The target is a thioredoxin-like fold domain-containing protein from Oscillospiraceae, and the sequence used here may be one domain of it.

Target: MKSIKVTVCVCTHCIMNGAMDIIESVESLKKLKYEIRHNAKIGVDTEVLHTEHDHTASCPVVKIDGEVIERATNEQVMSKILSIIRK

Starting nanobody (VHH): DVQLVESGGGLVQAGGSLGLSCAASGTLGKYYLMGWYRQAPGKQREMVATSSSAGYTTYADSAKGRFTISRDNAKNTVYLQMNSLKPEDTAVYYCNYLGINPSTGIVDYWGQGTQVTVSS

The two are predicted to dock like this:
Amino acid sequence: MKSIKVTVCVCTHCIMNGAMDIIESVESLKKLKYEIRHNAKIGVDTEVLHTEHDHTASCPVVKIDGEVIERATNEQVMSKILSIIRK
Amino acid sequence: DVQLVESGGGLVQAGGSLGLSCAASGTLGKYYLMGWYRQAPGKQREMVATSSSAGYTTYADSAKGRFTISRDNAKNTVYLQMNSLKPEDTAVYYCNYLGINPSTGIVDYWGQGTQVTVSS
């Protein structure tokens, strides 16, 4: 089982720039039943942690496994999670 | 389900070049990672290069500077251009699709593999 911690800044500027949509997308992974067709059960356990920092020019800010993503989009975050699962 | 069609493998002399392609068809999700992995005899399968649906690419250290992954979003196809090939690049190369399906979860599909042999 691989555990992935996703830290999302929930300061006002980050929320205004889509942080909650990112949180929702990552949280949706917890609601799905995982199916792994070609490998022994490769499970993922995602945990969304909230933090508050003022990041006006960088919002939204997301940290995954030590990597900081500024001006993060759903696509970037979900792609990074997939890359970690595959690694 | 996602199906992968690989092409481009073969025999090439050291220093030469070879291009691989992998077309994905079927029900593709919004978020996915496609890429190339290789396995030489007696070794573990290793990542060579990946390209995400968001356009992020990664390369193994052994591939950097020599291999280029690219993607055609209209065709849902990834390409691996391999230049300056060495005998140690000899392996079976596999295409992989790792995606998120909202109904079934994380899905992982592999191609059947294509042999790349680099002669000295």
């Amino acid at each position: 089982m691989k555990s992935i911690k996703v830290t999302v800044c929930v300061c006002t500027h980050c929320i205004m720039n889509g942080a909650m949509d990112i949180i929702e997308s990552v949280e949706s992974l917890k609601k799905l039943k995982y199916e792994i067709r070609h490998n022994a059960k490769i499970g993922v356990d995602t945990e969304v942690l909230h933090t508050e920092h003022d990041h006006t020019a960088s919002c939204p800010v997301v940290k995954i496994d030590g990597e900081v993503i500024e001006r993060a989009t759903n696509e970037q975050v979900m792609s990074k999670i997939l890359s970690i699962i595959r690694k | 389900d996602v199906q992968l069609v690989e092409s481009g493998g073969g025999l090439v002399q050291a220093g030469g070049s070879l291009g691989l392609s992998c077309a994905a068809s079927g029900t593709l999700g919004k978020y996915y990672l496609m890429g190339w992995y290789r396995q030489a005899p007696g070794k573990q399968r290793e990542m060579v290069a990946t390209s995400s649906s968001a356009g992020y690419t990664t390369y193994a250290d052994s591939a950097k500077g020599r291999f280029t992954i690219s993607r055609d979003n209209a065709k849902n196809t990834v390409y691996l251009q391999m230049n300056s090939l060495k005998p140690e690049d000899t392996a079976v190369y596999y295409c992989n699709y790792l995606g998120i399906n909202p109904s079934t979860g994380i899905v992982d599909y592999w191609g059947q593999g294509t042999q790349v042999t680099v002669s000295s």

The site is mostly helical, drawing on target residues S25 to H38 and N74 to K87. Numbering is sequential along each chain and follows no antibody scheme. All structures and outcomes here are predictions, untested by experiment. Each trial is compared with the template, the best design so far.

## Trial 1: D108W

Is the D108W variant predicted to be the better binder? No, it is predicted to be worse. In CDR3, D108 forms a salt bridge with target R86. Bulky, uncharged tryptophan cannot do that, and the variant has no reliable pose.

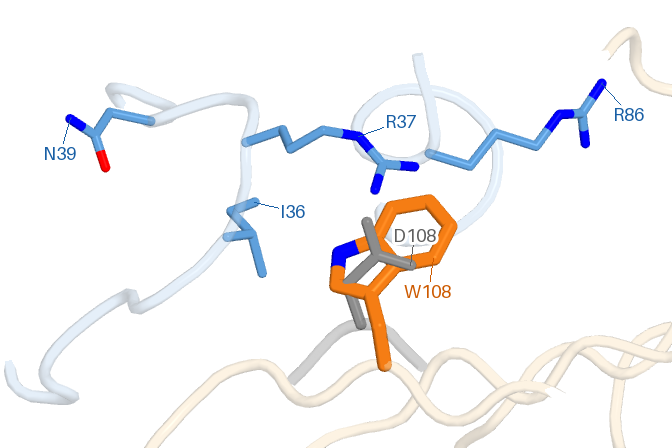
D108W near target R37 and R86, with the old side chain gray, the new one orange and target residues blue. Each close-up shows one of several predicted models, with close polar atoms joined by dashes; the description keeps to bonds found in a majority of the models.

## Trial 2: L98Q

What does L98Q do to the interaction? It is predicted to loosen it. L98, in CDR3, rests against target L82 and R86. Polar glutamine probably replaces that packing poorly, though its placement is uncertain.

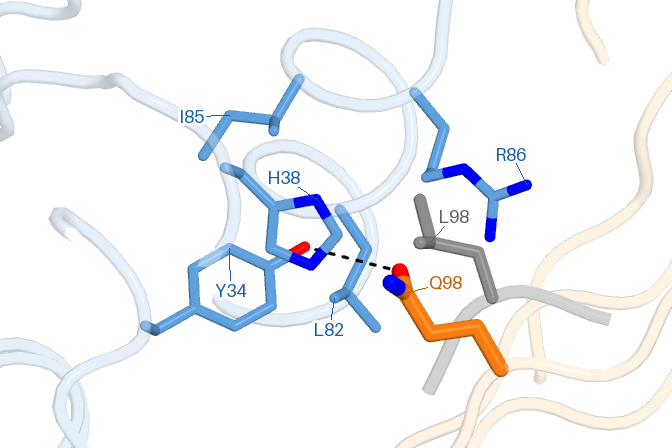
L98Q beside target L82 and R86.

## Trial 3: L33S/T58S

If we introduce L33S/T58S, should the binder improve? No, expect a decline. L33 in CDR1 touches target L82 and R86, while T58 in CDR2 has no lasting contact. No dependable pose emerges. Lost leucine packing is the likelier cause, but it is not isolated.

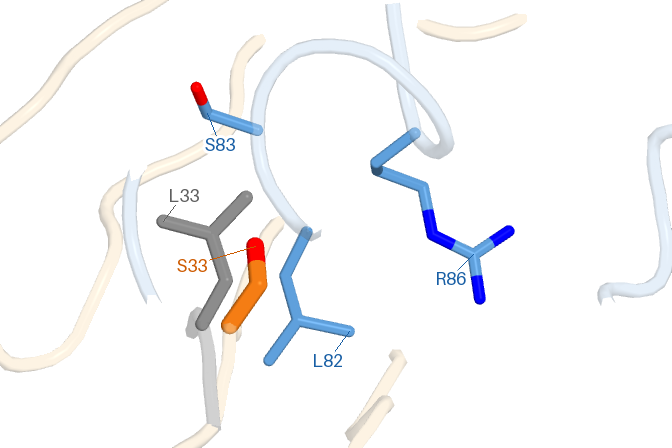
L33S beside target L82, S83 and R86.

## Trial 4: Y56S/V107P

Is Y56S/V107P predicted to bind better? Yes, and it becomes the template. Serine gives up the hydrogen bond and packing between CDR2's Y56 and target Q76. Neither valine nor proline at CDR3 position 107 steadily touches the target, so the contacts do not explain the gain.

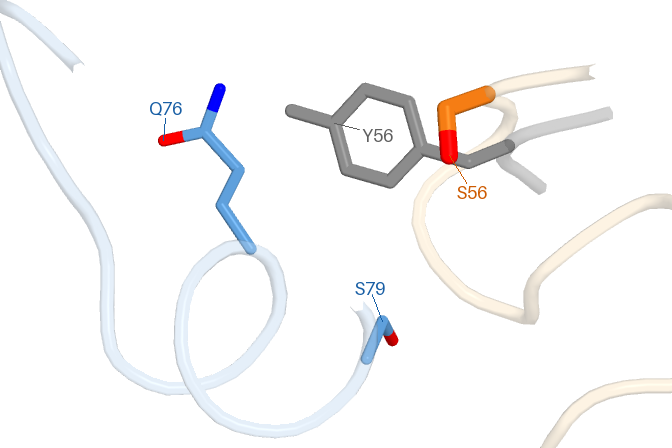
Y56S near target Q76 and S79.

## Trial 5: L98E

How does L98E affect the interaction? It loosens it, by prediction. Glutamate leaves target L82 but forms salt bridges with R37 and R86 and hydrogen bonds with Y34 and H38. In the binder's framework, Y37 trades packing for a hydrogen bond to target R86, and M47 reaches target K87. These favorable-looking contacts leave the decline unexplained.

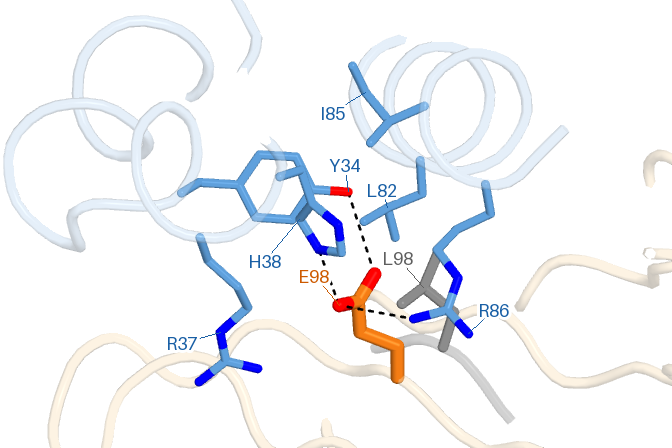
L98E among target Y34, R37, H38 and R86.

## Trial 6: Y31L/S52T/S53A/L98F

Should we expect Y31L/S52T/S53A/L98F to help? No, expect a large decline. In the template, CDR1's Y31 lies against target N74, E75 and M78, both CDR2 serines graze S79, and L98 meets L82 and R86. The variant cannot be placed reliably, and no single substitution can be blamed.

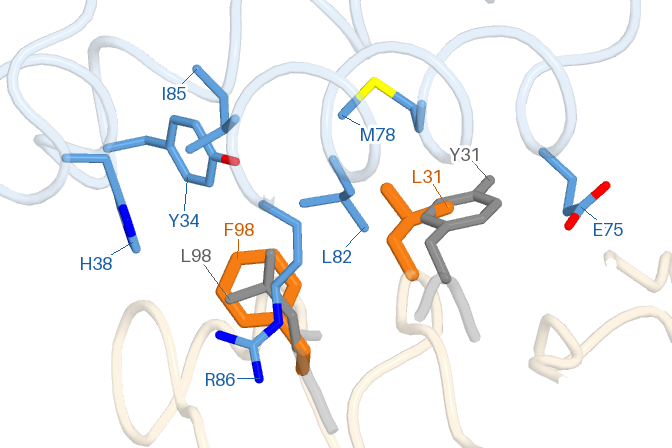
L98F and Y31L with target E75, M78, L82 and R86.

## Trial 7: Y32F/T58S/L98E/I100V

Is Y32F/T58S/L98E/I100V the better binder in prediction? Yes, and all four substitutions carry forward. E98 again pairs with target R37 and R86 and hydrogen-bonds to Y34 and H38, while binder D108 loses its bridge to R86. The smaller V100 in CDR3 keeps target L29 and L82, exchanging M78 for Y34. F32 in CDR1 only brushes target L82, as S58 does K87.

Since L98E alone fares worse, its value appears to depend on the accompanying substitutions, though which one is unclear.

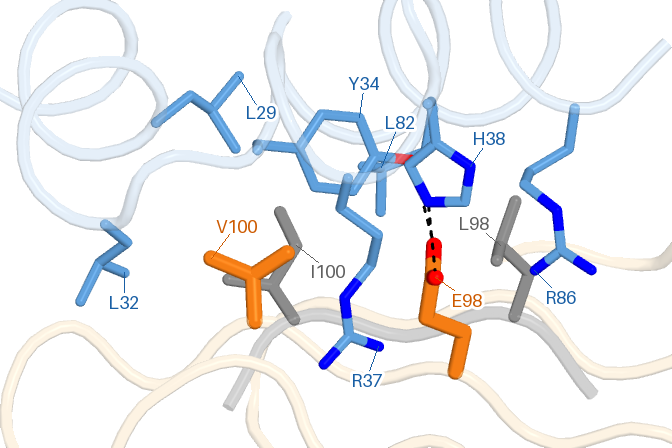
L98E and I100V with target L29, Y34, R37, H38, L82 and R86.

## Trial 8: S52R

What does S52R do to binding? It is predicted to loosen it greatly. S52 sits against target S79 and hydrogen-bonds to it. Arginine yields no trustworthy pose, perhaps because it is too long for this close approach and brings positive charge near target K80.

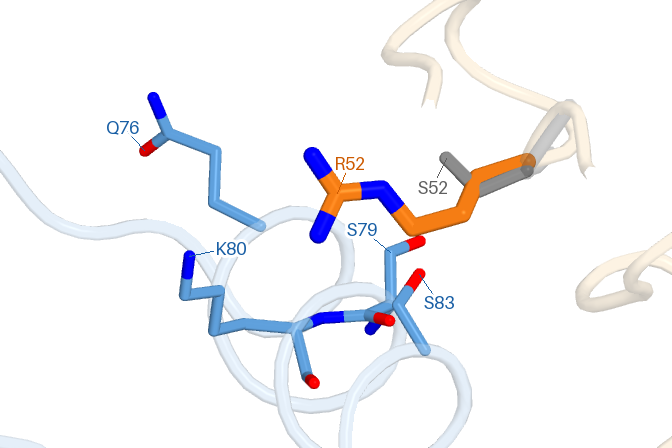
S52R, laid onto the template's pose, near target Q76, S79, K80 and S83.

## Trial 9: V100W

Would V100W improve the binder? No, expect a steep decline. V100 nestles against target L29, Y34 and L82. Tryptophan is also hydrophobic but probably too large for this patch, and the pose becomes uncertain.

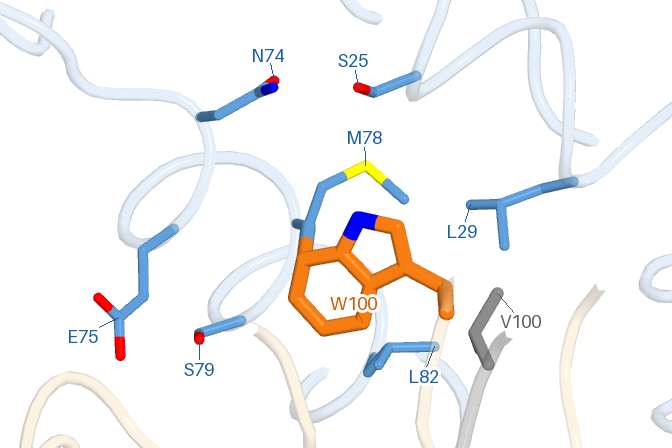
V100W near target L29, M78 and L82.

## Trial 10: Y31V/N101V

Is Y31V/N101V predicted to be better? No, far worse, with no reliable pose. Valine is unlikely to cover target N74, E75 and M78 as the Y31 ring does. N101 in CDR3 only skims target L32, so Y31V is the stronger suspect, although the pair is not separated.

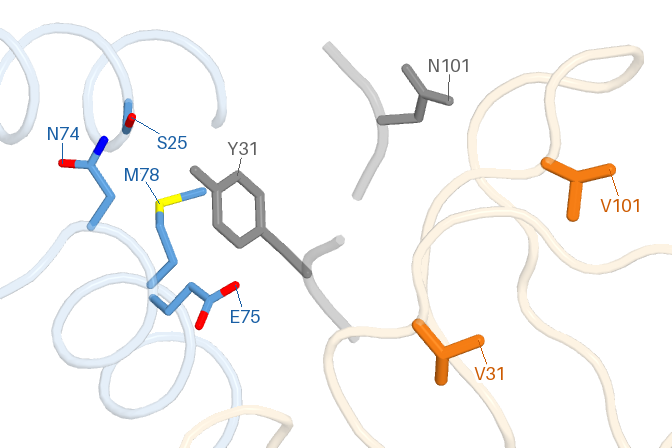
Y31V and N101V, laid onto the template's pose, with target S25, N74, E75 and M78.

## Trial 11: S56Y

What does S56Y do to the interaction? It tightens it in the prediction and joins the template. Serine hardly reaches target S79 and S83, whereas the restored tyrosine lies across Q76, S79 and K80. That broader packing seems to outweigh the loss of E98's contacts with target Y34 and I106's backbone hydrogen bond to target R37. It also hints that V107P drove the gain in trial 4, though the background differs.

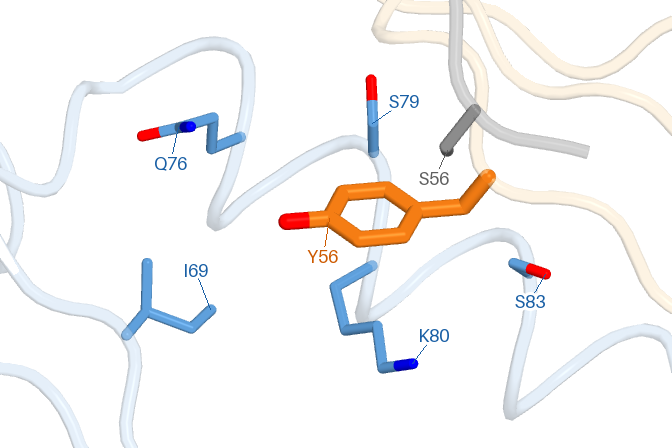
S56Y beside target Q76, S79 and K80.

## Trial 12: F32Y/L33G/S58T/E98L

If we introduce F32Y/L33G/S58T/E98L, should binding improve? No, expect a large decline. Three substitutions restore starting residues, with E98L removing the charge that pairs with target R37 and R86. L33G strips away the side chain touching target L82, S83 and R86. F32 and S58 have only glancing contacts. Without a dependable pose or separate variants, the blame cannot be divided.

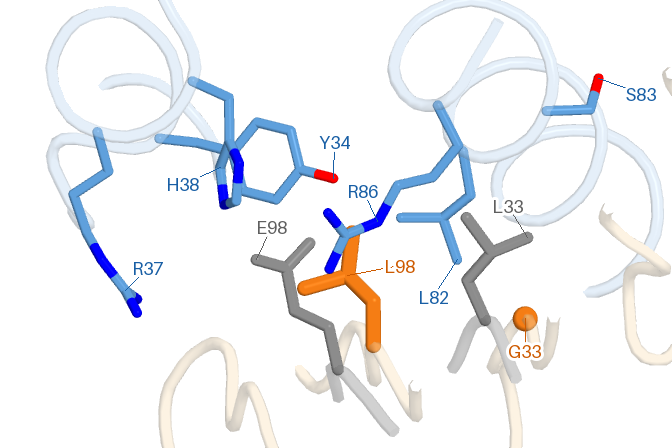
E98L and L33G with target R37, H38, L82, S83 and R86.

## Trial 13: D108Q

Is D108Q predicted to give the better binder? Yes, and it is kept. D108, now bridging to target R37, gives way to a glutamine that hydrogen-bonds to R86. Binder I106 regains its backbone bond to target R37, E98 shifts its packing from target R86 to H38, and V100 leaves target Y34. With E98 already serving both arginines, a neutral polar neighbor may fit better than a second acid.

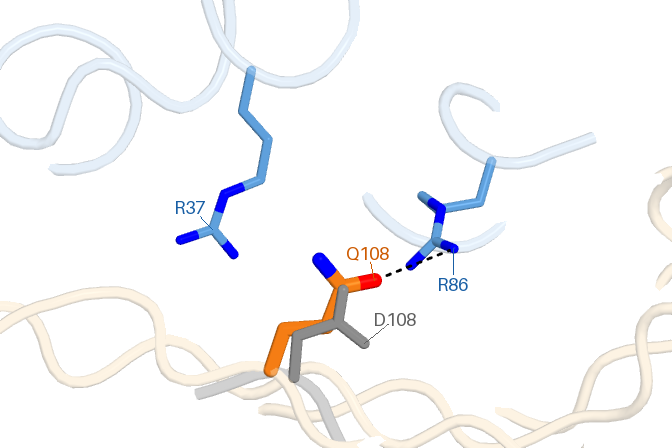
D108Q beside target R37 and R86.

## Trial 14: T57E

What does T57E do to the interaction? Nothing notable is predicted, and the template stays. Both side chains at this CDR2 position merely graze target S83, so the new charge apparently finds no partner.

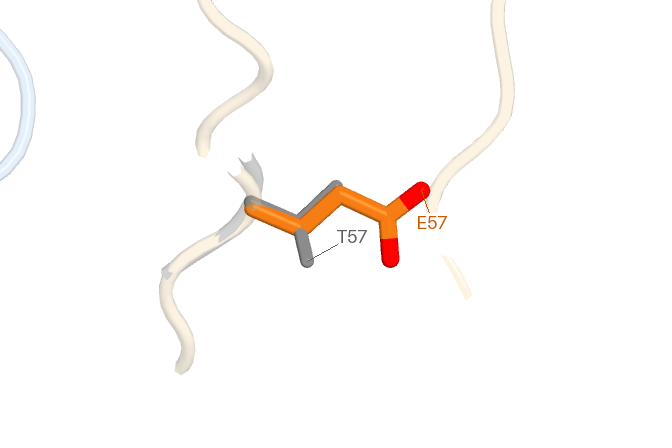
T57E, with no target residue close enough to draw.

## Trial 15: Q108K

Should Q108K be expected to improve binding? No, expect a sharp decline. The hydrogen bond to target R86 disappears, and lysine puts a positive charge near R37 and R86. Repulsion is the likely explanation, despite some new packing by binder A54 and V100.

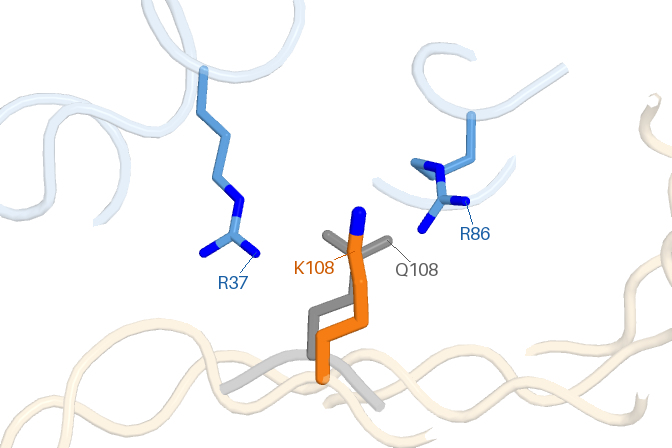
Q108K near target R37 and R86.

## Trial 16: Y31F/V100I

Is Y31F/V100I predicted to be better? No, worse. F31 keeps tyrosine's contacts with target N74, E75 and M78. I100 retains target L29 and L82 but swaps M78 for Y34, and binder Y37 stops packing against target R86. Either the missing hydroxyl or the extra bulk could matter, and the contacts do not settle which.

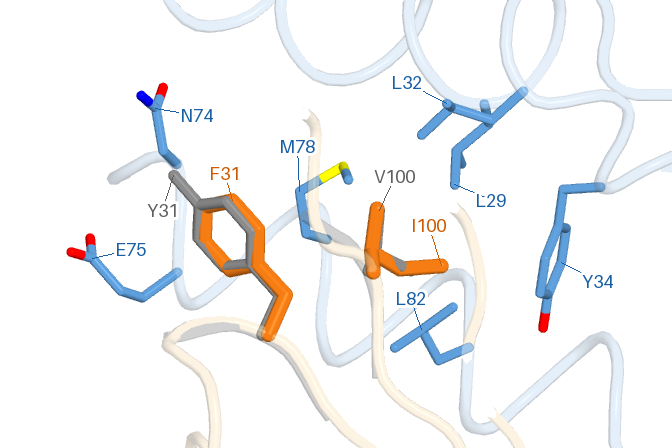
Y31F and V100I with target L29, Y34, N74, E75, M78 and L82.

## Trial 17: L33Y/S53G

How does L33Y/S53G affect the interaction? It is predicted to loosen it greatly. Y33 keeps target R86 but loses L82 and S83. Glycine removes S53's hydrogen bond to target S79, and binder A54's backbone bond to that serine goes too. Both substitutions plausibly disturb the close fit along this helix.

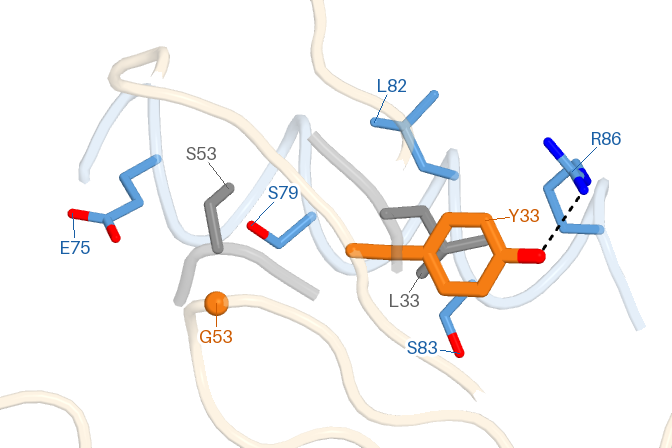
L33Y and S53G with target S79, L82, S83 and R86.

## Trial 18: Y31S/A54Q

Would Y31S/A54Q improve the binder? No, expect a large decline. S31 only brushes target E75, M78 and L82, in place of the ring's broad contact. Q54 in CDR2 packs against target E75 and S79 but lacks alanine's backbone hydrogen bond to S79. Either loss may contribute.

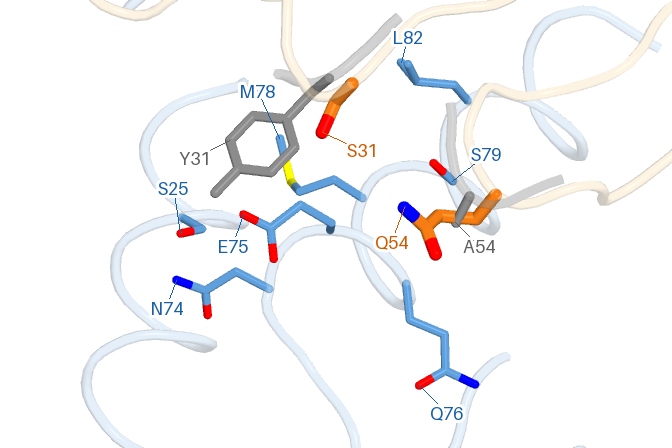
Y31S and A54Q with target N74, E75, M78 and S79.

## Trial 19: E98Q

Is E98Q predicted to be the better binder? No, far worse, with no reliable pose. E98 bridges to target R37 and R86 and hydrogen-bonds to H38. Glutamine has nearly the same shape without the charge, suggesting that this template depends on the salt bridges.

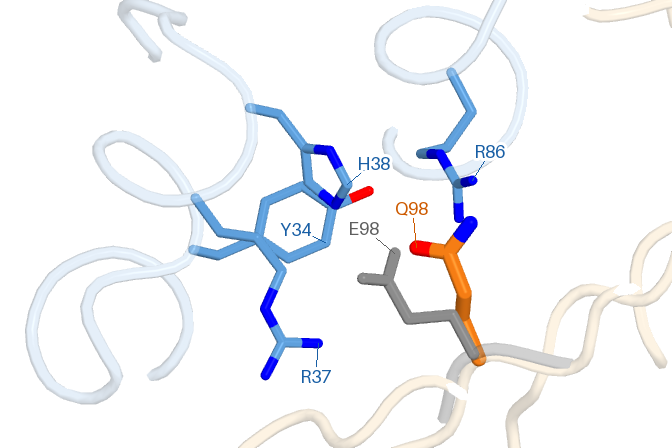
E98Q, laid onto the template's pose, near target Y34, R37, H38 and R86.

## What this target wants

The best design comes from trial 13 and carries Y32F/T58S/L98E/I100V/V107P/D108Q. It is predicted to bind far better than the start, with a confidently modelled interface.

Final design: DVQLVESGGGLVQAGGSLGLSCAASGTLGKYFLMGWYRQAPGKQREMVATSSSAGYTSYADSAKGRFTISRDNAKNTVYLQMNSLKPEDTAVYYCNYEGVNPSTGIPQYWGQGTQVTVSS

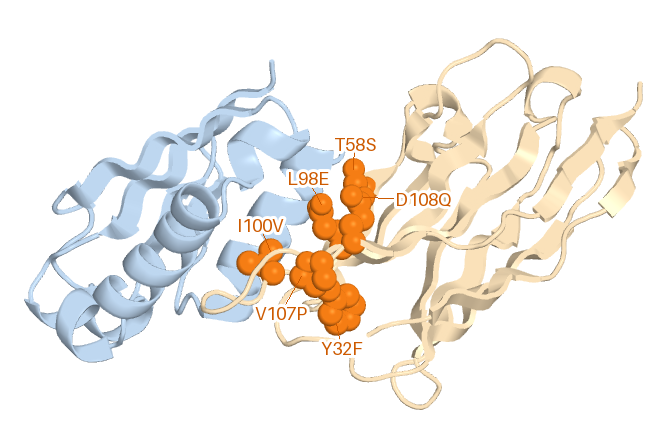
The final complex, target pale blue and binder pale orange, with side chains that differ from the start as orange spheres.

Around target R37 and R86, the predictions favor one acid among neutral hydrogen-bonding partners: binder E98, supported by Y37, N96 and Q108. The acid helps only in the right surroundings, since L98E alone is unfavorable.

At target L29, M78 and L82, they favor a compact hydrophobic residue, binder V100, with L33 covering L82 from nearby. Binder Y31 and Y56 supply broad packing, the first on target N74, E75 and M78 and the second on Q76, S79 and K80. Small binder residues S52, S53 and A54 suit the close approach to target S79.

The predictions argue against lysine at binder position 108, neutralizing E98 in this design, and bulky residues at 52 or 100. Every variant replacing Y31 or L33 also fares worse, though always with other substitutions present.